Student: How does a binder cover a site where acidic side chains, which are costly to bury without a partner, lie beside aromatic rings? The target is a HAD family hydrolase from a Planctomycetota bacterium, and the design is a 67-residue minibinder.

Target sequence: MGAGYSYPRLVPSVMLPFMQALPAFVAVDWNGTVVSFFGEPAYSGALEVLEGWSQKGILICVVSHAYPSTIQRDVERVGLNAHEIHGVEDKEAALIELRLRQGTGLYLGDHPADYRAALAAELPFYQSCLEGQGAFPGRDGGFNDWRELPDLLGY

Starting binder: MKPRMLLDLMSRLVDRVLRRPDEAVQYSFISLDEEDQAELKDYAEARGVEVTPDGRVRARAENRRRR

This is the structural model for those sequences.
Amino acid sequence: MGAGYSYPRLVPSVMLPFMQALPAFVAVDWNGTVVSFFGEPAYSGALEVLEGWSQKGILICVVSHAYPSTIQRDVERVGLNAHEIHGVEDKEAALIELRLRQGTGLYLGDHPADYRAALAAELPFYQSCLEGQGAFPGRDGGFNDWRELPDLLGY
Amino acid sequence: MKPRMLLDLMSRLVDRVLRRPDEAVQYSFISLDEEDQAELKDYAEARGVEVTPDGRVRARAENRRRR
């Protein structure tokens, strides 16, 4: 810098505030991600992490290949306070609609259909690998323990 | 049930069972009609998983140690 002008002192993370910005929503698959399968207990840490994000103002959106009544009942059984519950045949269309309506977001799922839907919606995708699943090529990341996920994502 | 939903359900159920082959999943019922239940049974049996009349779904095992 040849000129002696002064700026306010830059904090080290100014170039990276986007890594700590909260998304408007987190969309989450159900079977294999929040519960192992309909009727079963939630995975350890799932409700705690999702509720923590909700308390920070992040909308929690469940998206499942299921009839609306099926997924609504299971979300209620588990006790997750989701802001939106989508039982759909077409996850790609559902996630695209969510992104257009809600803005920045993230999708969490364990199945190749989840990854394809996230790709179509241009959403970051973290793969839930809670029972030893192998990593999909091209995923943005993965987690094998819900409680590690906030630190991995920065929120 | 719509084809994508049924296929996804069957795939995830079979995957869940095979991940923990010593545990049965009680597929407590929701609203699969008889045709869909038959398709689930065929899909599962082709992949080494059985659906019992009481709605349990578990890995097929000739010598399952839990009996």

Tutor: It has to match both charge and shape. Every structure and binding change here comes from a computer prediction, not a measurement.

Student: Binder Met5 lies against target Tyr67, binder Arg12 pairs with target Asp29, Asp110 and Asp114, and binder Arg20 with target Glu131. Does M5Y+R12L+R20T give the target a stronger partner?

Tutor: No, a far weaker one is predicted, with no reliable placement. Losing both positive charges is a plausible cause, though the edits cannot be separated.

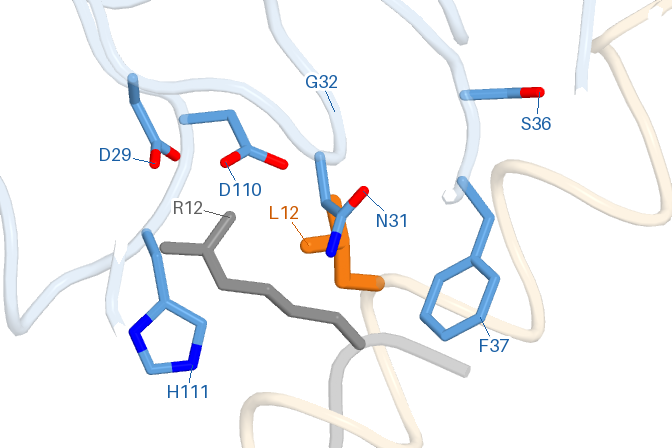
R12L overlaid on the earlier pose near target Asp29 and Asp110, with the old side chain gray, the new one orange and target residues blue. Throughout, dashed lines are the polar contacts of just the one model drawn; the discussion ignores those that don't recur across predictions.

Student: Binder Arg19 and Arg20 both meet target Glu131, while binder Phe29 grazes target Arg73. Does R19N+R20Y+F29E strengthen binding?

Tutor: No, predicted binding gets much weaker, and the binder's position becomes uncertain. Each edit makes it more negative, which may suit this acidic site poorly.

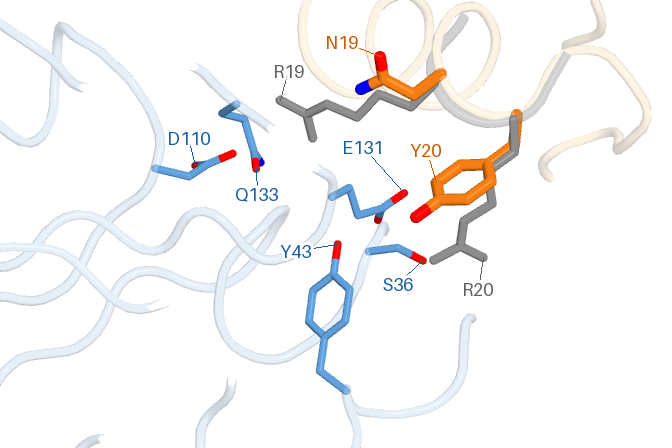
R20Y and R19N overlaid on the earlier pose near target Glu131 and Gln133.

Student: Binder Arg4 pairs with target Asp90, and binder Arg12 with the target's aspartate cluster. Is R4W+R12S stronger, weaker or unchanged?

Tutor: Weaker, by prediction. The tryptophan contacts target His65, Val88 and Glu89, but the serine reaches only target Phe37. The new packing probably cannot repay the lost salt bridges.

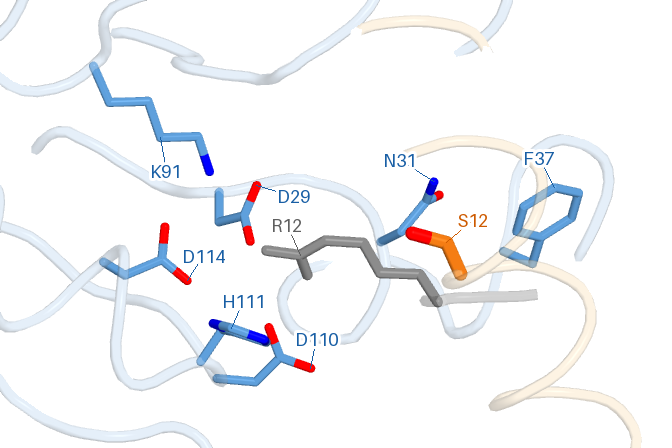
R12S with target Asp29, Phe37, Asp110 and Asp114.

Student: R20Q alone changes the binder loop arginine that pairs with target Glu131. Is it at least as good as the starting design?

Tutor: No, it is predicted to fall far short, with no dependable pose. Glutamine is polar but shorter and neutral, suggesting that the salt bridge matters.

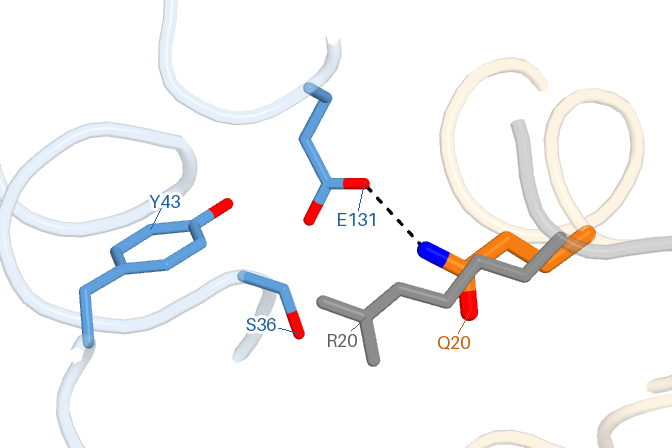
R20Q with target Ser36, Tyr43 and Glu131.

Student: Asp8, in the binder's first helix, hydrogen-bonds to target His65. Is D8R predicted to be the better binder?

Tutor: No, far worse, and no clear complex emerges. Perhaps this design cannot absorb the lost aspartate contact and the extra bulk.

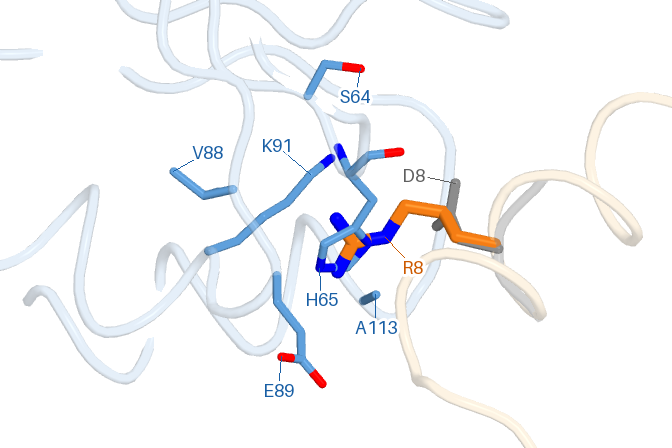
D8R overlaid on the earlier pose near target His65 and Lys91.

Student: Binder Arg12 touches target Asn31, Phe37 and His111 as well as the aspartates. Weaker or stronger with R12K?

Tutor: Stronger in the prediction, so this becomes the current lead. Lysine keeps the salt bridges and the hydrogen bond to target Asn31's backbone. It leaves target Phe37, which binder Phe29 now contacts. Its compact charged tip may fit the cluster better than arginine's broad one.

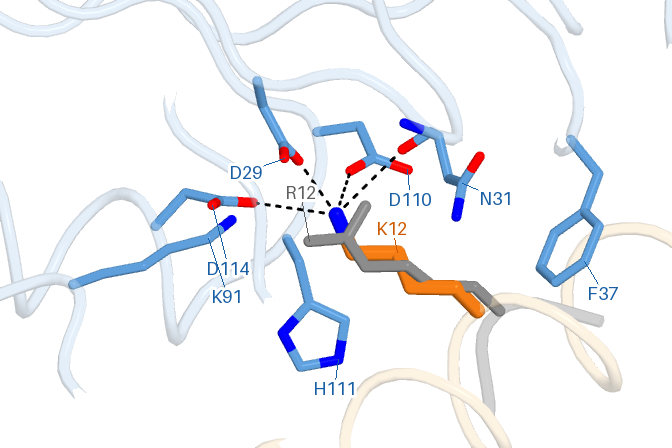
R12K with target Asp29, Asn31, Asp110 and Asp114.

Student: Binder Lys2 rests on target Glu89, binder Asp8 bonds to target His65, and binder Ser31 has no lasting partner. Does K2P+D8R+S31E make a stronger partner than the current lead?

Tutor: Yes, a stronger one is predicted, and all three edits carry forward. The proline touches target Tyr67 and Glu89, the arginine lies against target His65, and binder Phe29 gains a backbone hydrogen bond to target Arg73. D8R is harmful alone in the starting design and here sits near the positive target Arg116, so its effect seems to depend on context. No single edit can take the credit.

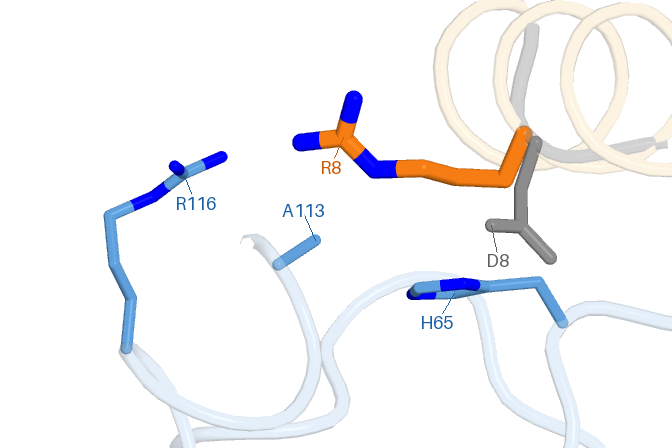
D8R with target His65, Ala113 and Arg116.

Student: Binder Ile30, in a loop, now leans on target Phe37 and Phe38. Does I30V strengthen binding?

Tutor: No, predicted binding stays about the same, and the current lead stands. Valine loses steady contact with the rings, while binder Arg4 regains its salt bridge to target Asp90, possibly compensating.

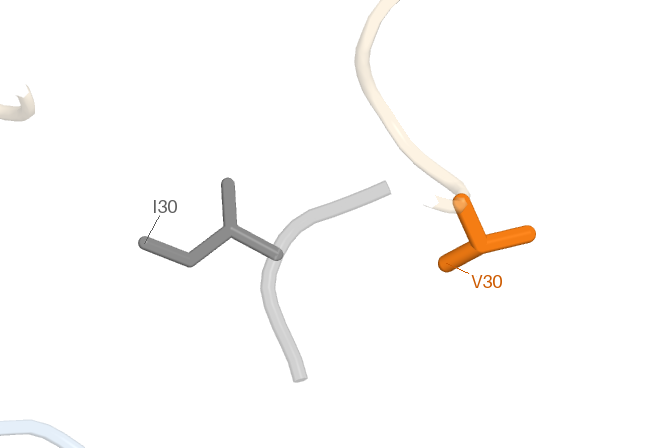
I30V, with the old binder overlaid on the new pose and no target residue close enough to draw.

Student: On the binder helix, Leu13 touches target Phe37, and Arg16 pairs with target Glu40. Where does L13V+R16E belong: stronger, weaker or unchanged?

Tutor: Much weaker, as computed, without a trustworthy pose. Glutamate probably repels target Glu40, and valine may reach the ring less well.

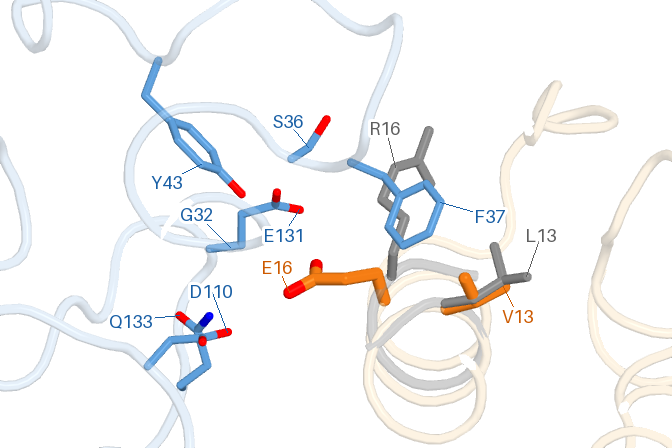
R16E and L13V overlaid on the earlier pose near target Ser36 and Phe37.

Student: R16K keeps the charge of the arginine that meets target Ser36 and Glu40. Does it at least match the current lead?

Tutor: No, its predicted binding falls far short. Lysine still touches both and hydrogen-bonds to the serine, but the salt bridge disappears. That pairing may need arginine's reach and shape.

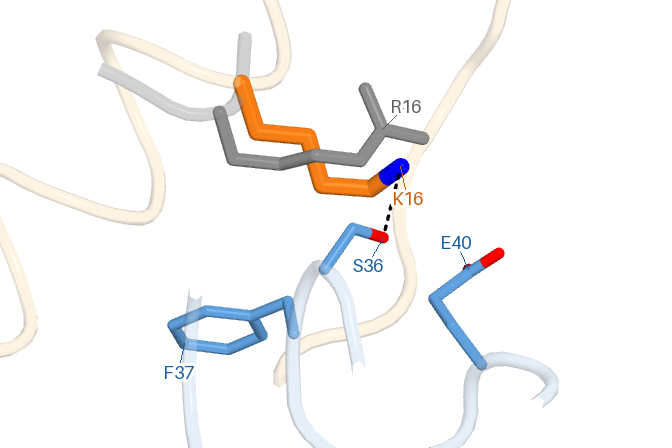
R16K with target Ser36, Phe37 and Glu40.

Student: Binder Arg4, Leu13 and Arg19 contact target Glu89, Phe37 and Glu131, respectively. Is R4Y+L13D+R19H predicted to bind better?

Tutor: No, far worse, and the binder cannot be placed with confidence. Pressing aspartate against a nonpolar ring is one likely cost, and removing arginines beside glutamates is another.

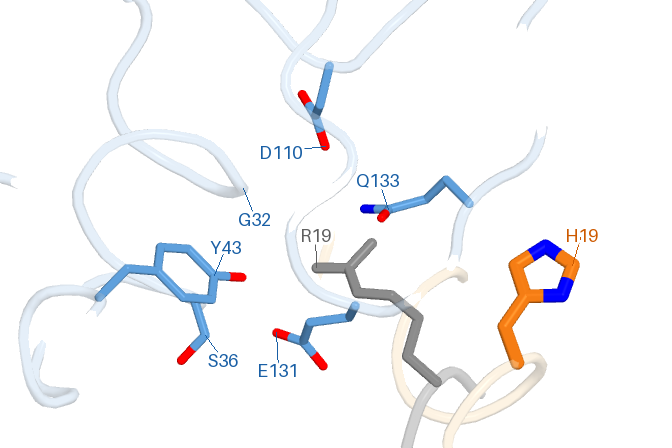
R19H overlaid on the earlier pose near target Asp110 and Glu131.

Student: Binder Lys12 sits in the aspartate cluster, binder Asp15 skims target His111, and binder Arg19 pairs with target Glu131. Weaker or stronger with K12R+D15E+R19K?

Tutor: Far weaker, as modelled. The binder shifts: its Arg12 lacks the salt bridge to target Asp114, its Lys19 lacks the one to target Glu131, and its Glu15 finds no steady partner. This fits a preference for lysine in the cluster, though the other edits may contribute.

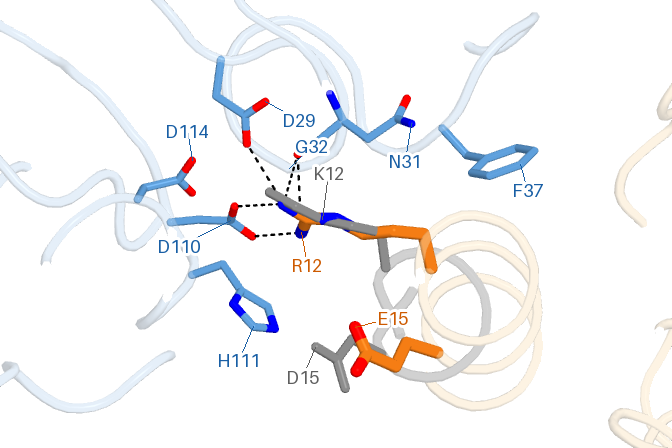
K12R and D15E with target Asp29, Asp110, His111 and Asp114.

Student: In the binder loop, Gln26 brushes target Phe38, while Phe29 contacts target Phe38, Thr70, Arg73 and Asp74. Does Q26D+F29V give the target a stronger partner?

Tutor: Yes, a stronger one is expected, and it becomes the current lead. The aspartate still only brushes target Phe38, and the valine keeps just that ring. Binder Met5 regains target Glu89, while binder Ile30 loses target Phe38. These contacts do not readily explain the gain.

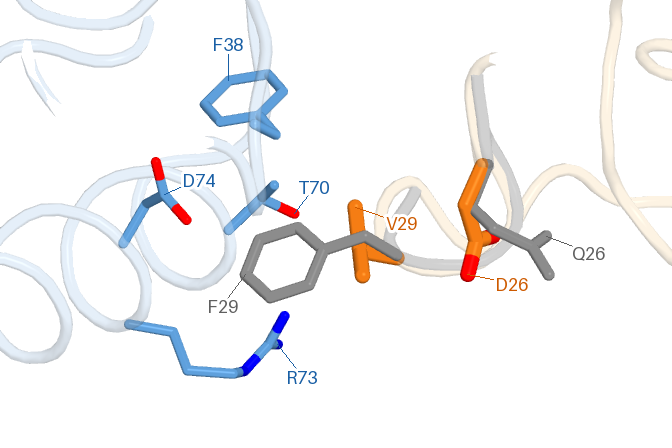
F29V and Q26D with target Phe38, Thr70, Arg73 and Asp74.

Student: Binder Arg19 now forms salt bridges with target Asp110 and Glu131. Does R19A strengthen binding?

Tutor: No, computed binding is about the same, so the arginine stays. Alanine touches target Glu131 without either bridge. Those may be dispensable because binder Lys12 and Arg20 already pair with the same acids.

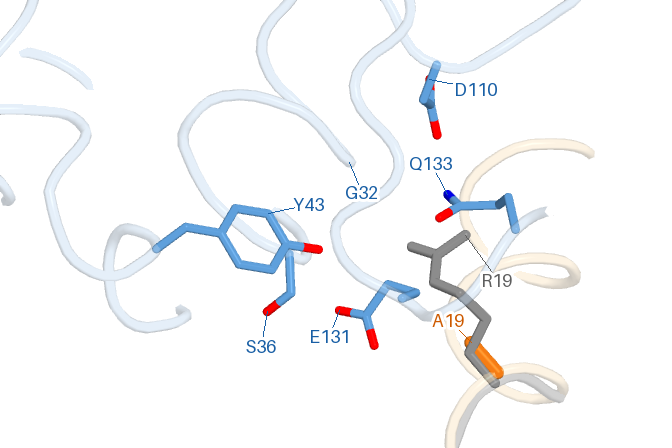
R19A with target Asp110, Glu131 and Gln133.

Student: K12G removes the binder side chain that engages target Asp29, Asp110 and Asp114. Stronger, weaker or no change?

Tutor: A much weaker binder is predicted. Glycine makes only a glancing contact with target Phe37. The cluster loses its lysine partner, the likely cause, and glycine may also loosen the helix.

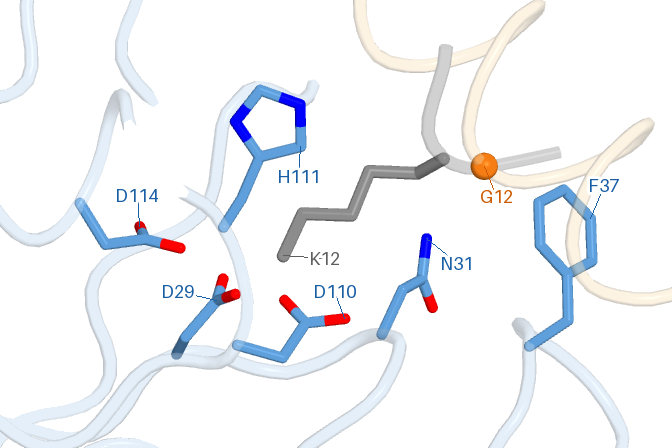
K12G with target Asp29, Phe37, Asp110 and Asp114.

Student: Binder Leu13 rests against target Phe37. Is L13R at least as good as the current lead?

Tutor: No, it falls far below in the prediction, with no convincing bound arrangement. This spot beside the ring probably prefers a nonpolar side chain to a long, charged one.

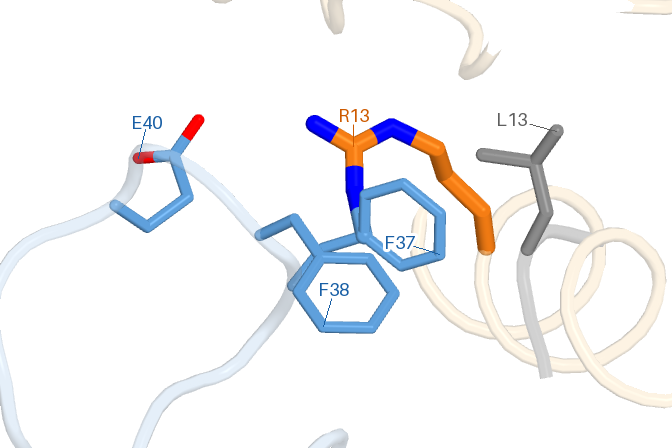
L13R with target Phe37, Phe38 and Glu40.

Student: Which design is best overall?

Tutor: The one carrying K2P+D8R+R12K+Q26D+F29V+S31E. It is predicted to bind far better than the start, and its interface is modelled with confidence.

Final binder: MPPRMLLRLMSKLVDRVLRRPDEAVDYSVIELDEEDQAELKDYAEARGVEVTPDGRVRARAENRRRR

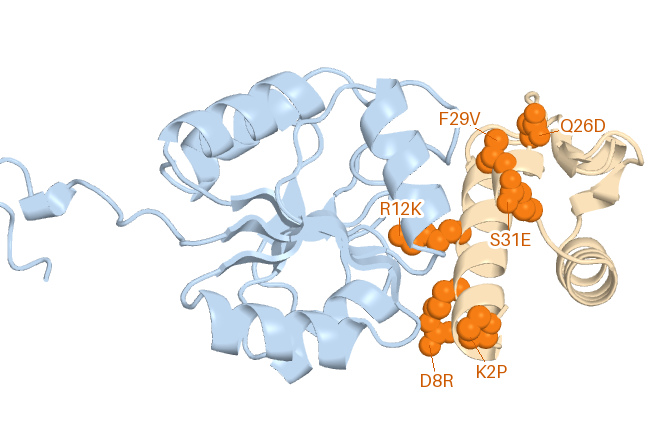
The whole final complex, with the target pale blue, the binder pale orange and side chains that differ from the start as orange spheres.

Student: What does this target want from a binder?

Tutor: The predictions favor precisely placed positive charges along the binder's first helix and just beyond it. They prefer lysine at binder position 12 for target Asp29, Asp110 and Asp114, arginine at 16 for target Glu40, and arginine at 20 for target Glu131. Binder Arg19 matters less, despite its salt bridges.

Around those charges, they favor nonpolar contact with the rings, especially binder Leu13 against target Phe37. The best design also sets its Pro2 and Met5 against target Tyr67 and its Val29 against target Phe38, though none of these is tested alone.

They argue against putting a charge at binder position 13, removing the charge at 12 or 20, and treating lysine and arginine as interchangeable at 12 or 16.